# Designing a minibinder for a Methanothrix Death-on-curing family protein

The target is a Death-on-curing family protein from Methanothrix, possibly a single domain of it.

Target sequence: MMAKLTAMMVIEMHDYLIETDGGEPGIRDIGTLEYLVDSINLEAELFRKAAWALYLADRHPFWDGQKRTAFQLSDFILRDAGYHIHAEDEEIIQALIKIAEYKCDVEKIARWVRRKARRLEGGRQLHLG

Starting binder sequence: DRVKELLLEFIEAAIEKLEERGGDEKAIKKARILYKRVKKSKDSSLFYKFLFWMAEEIAFKNIKDEEDYKELKEKVEEIKEEFKKEEE

Here is the predicted structure of the unmutated complex.
């Protein structure tokens, strides 16, 4: 079972992603971020926990980088439990756009996660040229 | 902190191999940012695990040489063992 996340961890994850990929830094709504972190921590079912992380893209707690942060956090949660989202990059991008722009609720996101999650087999597939 | 030391060594090795092979400059930049973040961090082992997985993604997505891959994989196993110790 994964240890509890903190808002500070998620802020640090976000800061890293902004530094690497650009965008406006900073927190738009700390209350929303704290709500999301608490909701993730309270959720016992793995795929709903990951869905709460993806829901960050809908709630926009930061000025920029919501989609990337949401995905990386959800991937972190799933990977810690031995799972990953098994989908092409384009499908993942479209799902994140849909979450960010169309007000998807957590239950709808969780259904997508359950459909796409697969157990990691011997670790991630690596690209050898 | 033993995890921190091993993670810094891993990232440094990955950067060196990418630079030697003319690796993707964007990947090298991300790895240098990760190195800086690990070095400054006084955070929990959970955050180190996140940074480790980010480092792993960069390295193994971009390393193409078989020997480089094997060397980095050995370092990964060492880091995983340290995480297991800390979780107990």
């Amino acid at each position: 079972m994964m240890a509890k996340l903190t808002a500070m961890m998620v802020i640090e994850m976000h800061d890293y992603l902004i530094e690497t990929d650009g965008g406006e830094p900073g927190i738009r709504d700390i209350g929303t971020l704290e709500y999301l972190v608490d909701s993730i921590n309270l959720e016992a079912e793995l795929f709903r926990k990951a869905a709460w992380a993806l829901y960050l893209a809908d709630r926009h707690p930061f000025w920029d980088g919501q989609k990337r942060t949401a995905f990386q956090l959800s991937d972190f949660i799933l990977r810690d439990a031995g799972y990953h989202i098994h989908a092409e990059d384009e499908e993942i991008i479209q799902a994140l756009i849909k979450i960010a722009e169309y007000k998807c609720d957590v239950e709808k996101i969780a259904r997508w996660v359950r459909r796409k999650a697969r157990r990691l087999e011997g670790g991630r597939q690596l690209h050898l040229g | 902190d033993r995890v921190k030391e091993l993670l810094l060594e891993f990232i440094e090795a990955a950067i060196e191999k990418l630079e030697e092979r003319g690796g993707d400059e964007k990947a090298i930049k991300k790895a240098r940012i990760l190195y800086k973040r690990v070095k400054k961090s006084k955070d929990s082992s959970l955050f180190y695990k996140f940074l480790f997985w980010m480092a792993e993604e960069i390295a193994f997505k971009n390393i193409k040489d078989e020997e480089d891959y094997k060397e980095l994989k050995e370092k990964v196993e060492e880091i995983k063992e340290e995480f297991k110790k800390e979780e107990e």

All structures and binding outcomes here are predictions from modeling, not measurements.

## Binder helix 3 and the target's M9, M13 and F76

What happens with F to L at position 50, where the binder's ring rests against the target's M13 and F76?

Prediction: The change is computed to be unfavorable, so the starting binder remains the working design. L50 keeps both partners and adds M9, but the binder repositions, its M54 leaving target Q72 and its E56 losing a salt bridge to target R79. Leucine may be too small here.

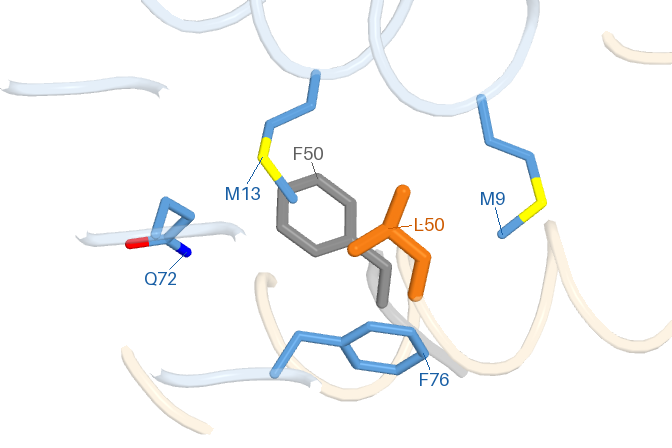
F to L at position 50, with the old side chain gray, the new one orange, and target M9, M13, Q72 and F76 blue. These views use one predicted model apiece and draw its polar contacts as dashes; the description keeps to bonds found in a majority of the models.

What about L to K at position 46? This binder leucine nestles among the target's loop residues M2, A3 and L5 and helical M9 and F76.

Prediction: This variant is computed to be strongly unfavorable and is dropped. K46 retains only M9, and salt bridges to target D21 and R79 disappear elsewhere. A charge probably sits poorly in this greasy patch.

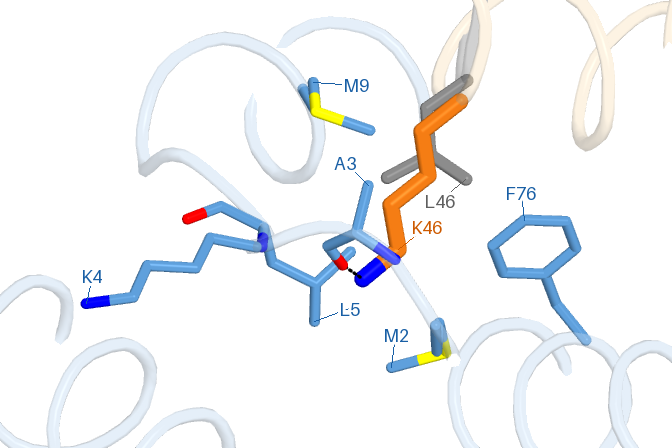
L to K at position 46, with target M2, A3, L5, M9 and F76.

How does F to W at position 50 fare, replacing the ring that touches target M13 and F76?

Prediction: Tryptophan is computed to be favorable, and this variant becomes the working design. W50 holds M13 and F76, reaches Y16 and hydrogen-bonds to Q72. Its broader ring likely fills the site better, while offering an NH group that phenylalanine lacks.

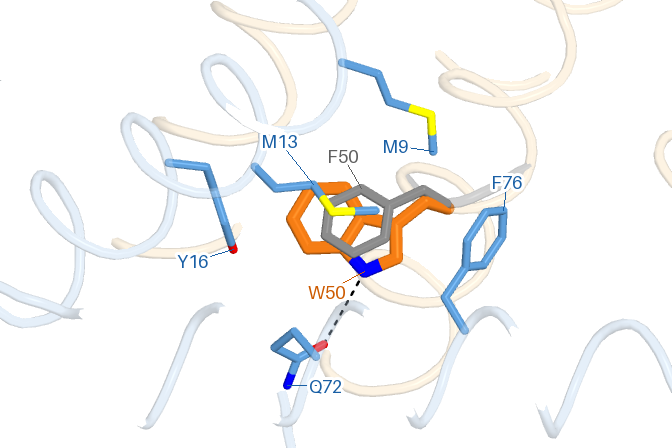
F to W at position 50, with target M13, Y16, Q72 and F76.

What follows from W to Q at position 50, where tryptophan meets target M13, Y16 and F76 and hydrogen-bonds to Q72?

Prediction: By a wide margin, the change is computed to be unfavorable, and W50 stays. Q50 touches only M13 and F76, and binder M54 loses target Q72. Glutamine can form hydrogen bonds but makes none here, and it probably covers too little nonpolar surface.

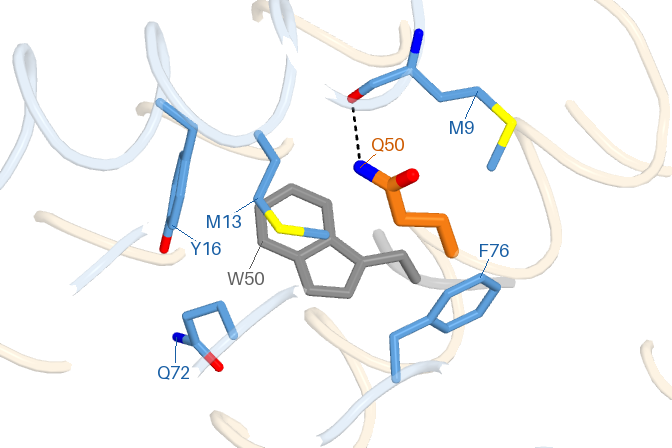
W to Q at position 50, with target M13, Y16, Q72 and F76.

How does the binder respond to L to Q at position 46, beside target M2, A3, L5, M9 and F76?

Prediction: The variant is computed to be about neutral, so L46 is retained. Q46 gives up M2 and L5, keeps the others and hydrogen-bonds to the backbone of A3. That bond may offset the lost packing.

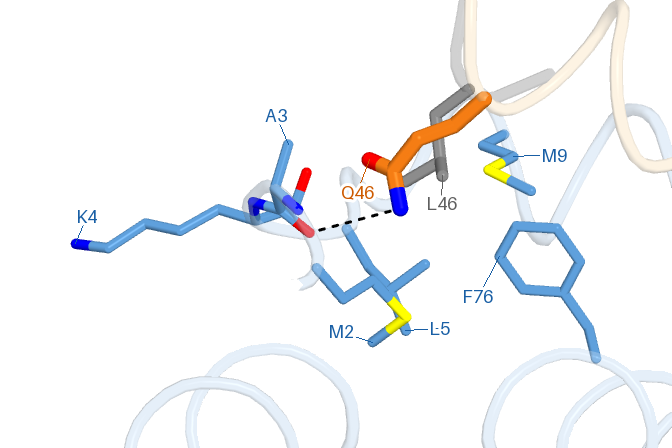
L to Q at position 46, with target M2, A3, L5, M9 and F76.

What does F to L at position 47 do? In the working design, this phenylalanine lies against M9 and E12 on a target helix.

Prediction: The change is computed to be favorable, and L47 joins W50 in the working design. Leucine has the same partners, so the contacts alone do not explain the gain. The binder moves, and may seat more comfortably without the rigid ring.

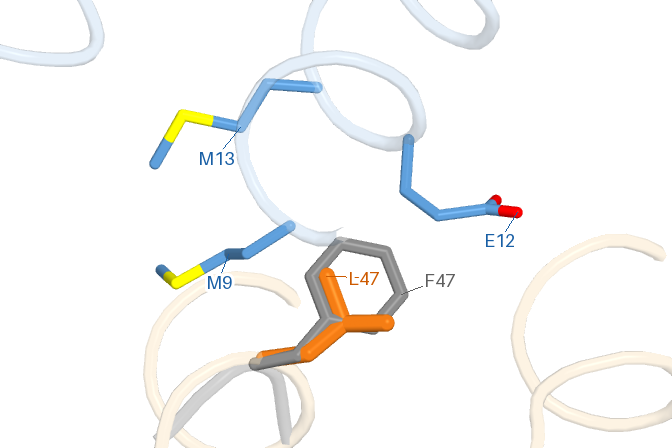
F to L at position 47, with target M9, E12 and M13.

## Side chains across binder helices 2, 3 and 4

What comes of K to I at position 73, a helix 4 lysine with no lasting hold on the target?

Prediction: The effect is computed to be roughly neutral, and the change is not kept. I73 forms no lasting contact either, which probably explains the result, although binder M54 picks up target Y16.

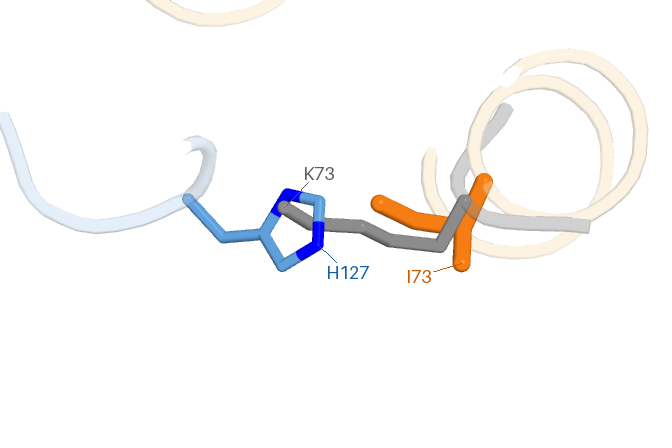
K to I at position 73, with target H127.

With L47 now next door, how does L to Q at position 46 fare? L46 still meets target M2, A3, L5, M9 and F76.

Prediction: Glutamine is again computed to be about neutral, and leucine stays. Q46 makes the same apparent trade, exchanging M2 and L5 for a hydrogen bond to the A3 backbone.

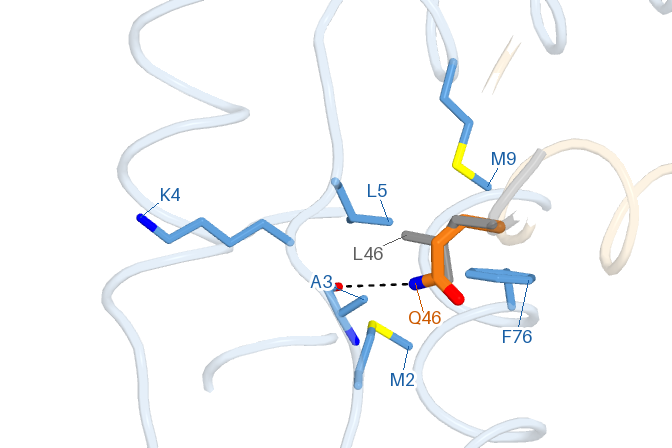
L to Q at position 46, with target M2, A3, L5, M9 and F76.

What is the effect of I to T at position 58, where binder helix 3 just grazes target Y16?

Prediction: This variant is computed to be essentially neutral and is set aside. T58 has no persistent target partner, suggesting that the faint contact contributed little.

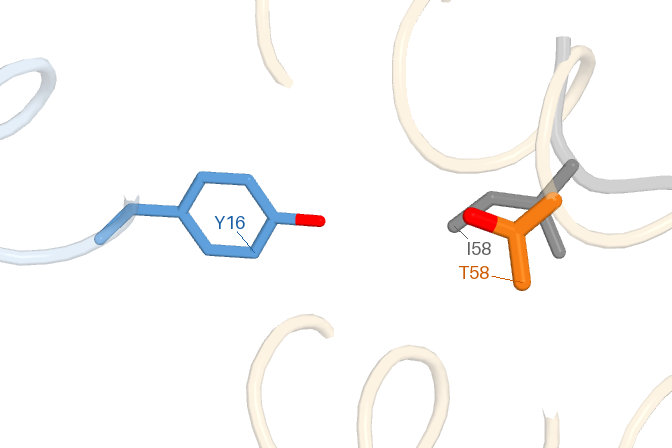
I to T at position 58, with target Y16.

What about R to T at position 37? This helix 2 arginine forms salt bridges with target E12 and E19 and leans on D15 and Y16.

Prediction: The outcome is computed to be close to neutral, leaving R37 in place. T37 only brushes Y16, but the binder resettles: its S41 hydrogen-bonds to target E12 and its W50 reaches target L17, while its M54 leaves Q72. The new contacts may compensate, and exposed salt bridges often yield little because water competes for the charges.

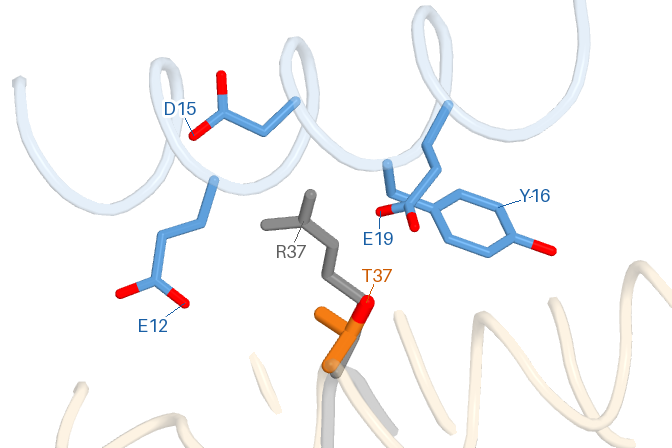
R to T at position 37, with target E12, D15, Y16 and E19.

How does L to F at position 46 play out amid leucine's target partners M2, A3, L5, M9 and F76?

Prediction: Phenylalanine is computed to be unfavorable and is not adopted. It keeps all those partners, yet binder W50 loses its packing against target Q72. The bulkier ring may disturb the fit one helical turn away.

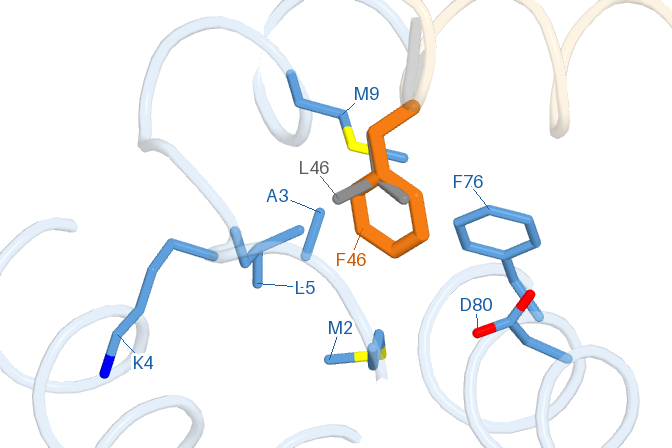
L to F at position 46, with target M2, A3, L5, M9 and F76.

What happens with I to R at position 33, where binder helix 2 presses against target Y16, E19 and T20?

Prediction: The variant is computed to be unfavorable, so I33 remains. R33 touches only E19, without forming a salt bridge, and binder K36 loses its own bridge to E19. Compact nonpolar packing seems more useful here than another positive charge.

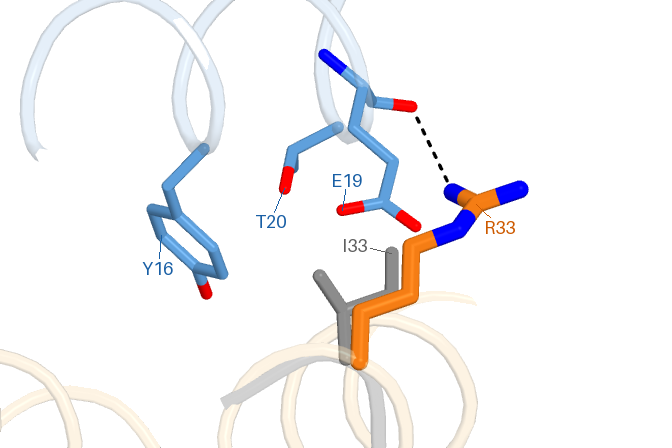
I to R at position 33, with target Y16, E19 and T20.

## Binder helix 3 from position 46 to position 57

What results from L to A at position 47, where leucine sits against target M9 and E12?

Prediction: Alanine is computed to be unfavorable, and the working design stands. A47 scarcely reaches M9, the binder shifts, and its W50 no longer lies snugly against target Q72. A methyl group is probably too short to span the gap.

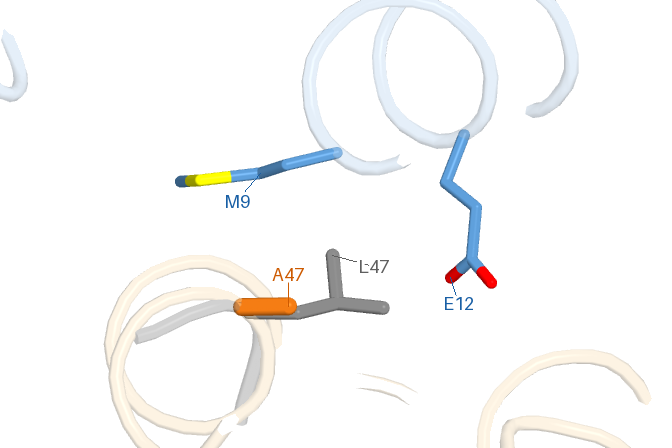
L to A at position 47, with target M9 and E12.

What does E to D at position 57 do, at a binder glutamate with no consistent target partner?

Prediction: The change is computed to be about neutral and is not carried forward. D57 gains a salt bridge to target R79. Binder E56 already pairs with that arginine, so another acid may add little.

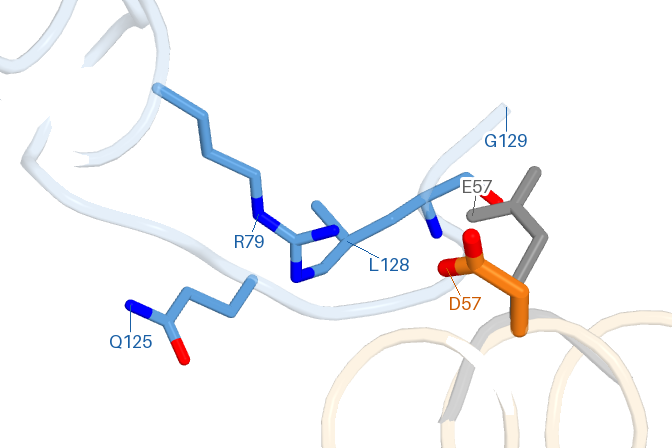
E to D at position 57, with target R79, Q125, L128 and G129.

How does L to K at position 47 compare with the leucine that contacts target M9 and E12?

Prediction: This variant is computed to be unfavorable, and L47 stays. K47 forms a salt bridge with E12 but abandons M9, and as the binder moves, its R37 loses E12. Lysine appears merely to swap one bridge for another while sacrificing nonpolar contact.

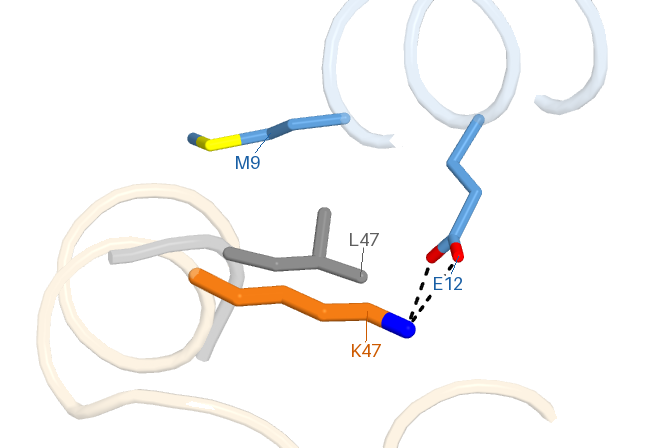
L to K at position 47, with target M9 and E12.

What about W to L at position 50? The tryptophan now touches target M13, Y16, Q72 and F76, with its hydrogen bond to Q72.

Prediction: Leucine is computed to be strongly unfavorable and is discarded. L50 keeps only M13 and F76, and the binder shifts. New contacts from binder K30 and M54 to target Y16 apparently cannot replace the large ring and its hydrogen bond.

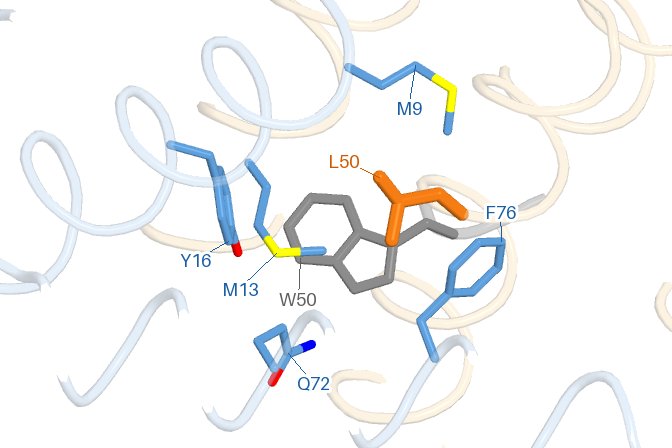
W to L at position 50, with target M13, Y16, Q72 and F76.

What follows from L to Y at position 46, in the patch formed by target M2, A3, L5, M9 and F76?

Prediction: The change is computed to be unfavorable, so L46 is kept. Y46 hydrogen-bonds to target D80 but lets go of M2 and L5, and binder W50 and M54 lose their packing against target Q72. As with phenylalanine, a ring here may unsettle the rest of the helix.

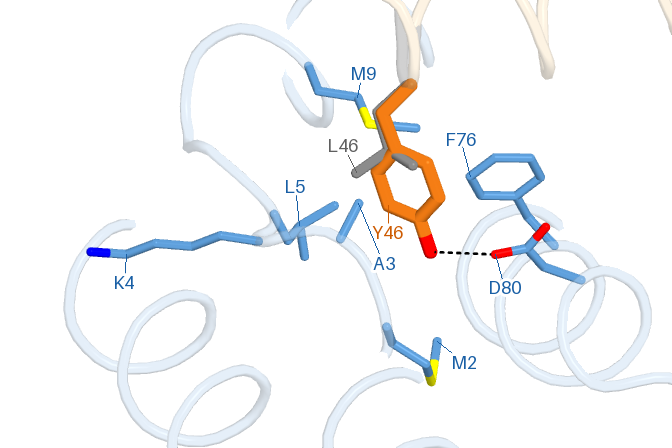
L to Y at position 46, with target M2, A3, L5, M9, F76 and D80.

How does V suit the binder in L to V at position 47, where leucine meets target M9 and E12?

Prediction: Valine is computed to be unfavorable, and the working design is unchanged. V47 keeps M9 but misses E12, and binder W50 loses its packing against target Q72. Shorter reach is a likely cause, and valine is also less suited to helices than leucine.

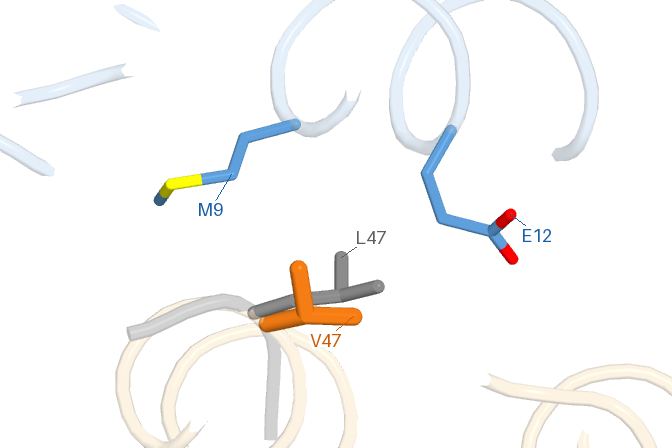
L to V at position 47, with target M9 and E12.

## The whole interface

The best design carries F to L at position 47 and F to W at position 50. Its binding is computed to be far more favorable than that of the starting binder, and its interface is modeled with confidence.

Final binder sequence: DRVKELLLEFIEAAIEKLEERGGDEKAIKKARILYKRVKKSKDSSLLYKWLFWMAEEIAFKNIKDEEDYKELKEKVEEIKEEFKKEEE

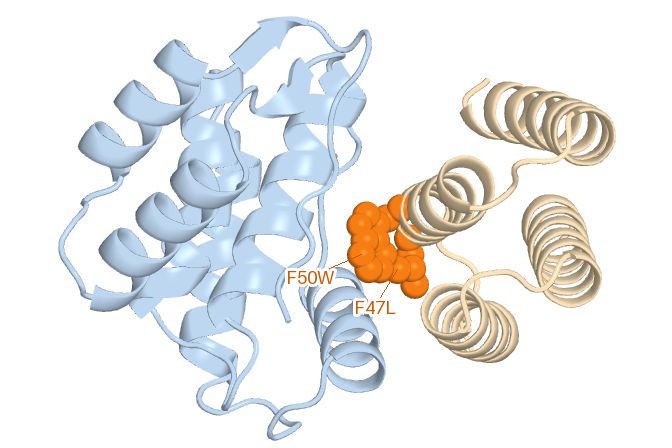
The final complex, with the target pale blue, the binder pale orange and the side chains that differ from the start as orange spheres.

The predictions favor an interface carried by binder positions 46, 47 and 50 on helix 3, supported by position 33 on helix 2. Position 50 does best with tryptophan, a large ring that covers target M13, Y16 and F76 and hydrogen-bonds to Q72; leucine and glutamine are costly there. Position 47 prefers leucine against target M9 and E12, with phenylalanine, valine, alanine and lysine all predicted to do worse. Position 46 suits a medium-sized, uncharged side chain, either leucine or a glutamine that bonds to the target's A3 backbone, and disfavors aromatic rings and especially lysine. Position 33 prefers isoleucine to arginine beside target Y16, E19 and T20.

The changes tried at binder positions 37, 57, 58 and 73 make little predicted difference. Overall, the predictions favor well-fitted nonpolar side chains on this target, and argue against giving up that packing for an extra charge.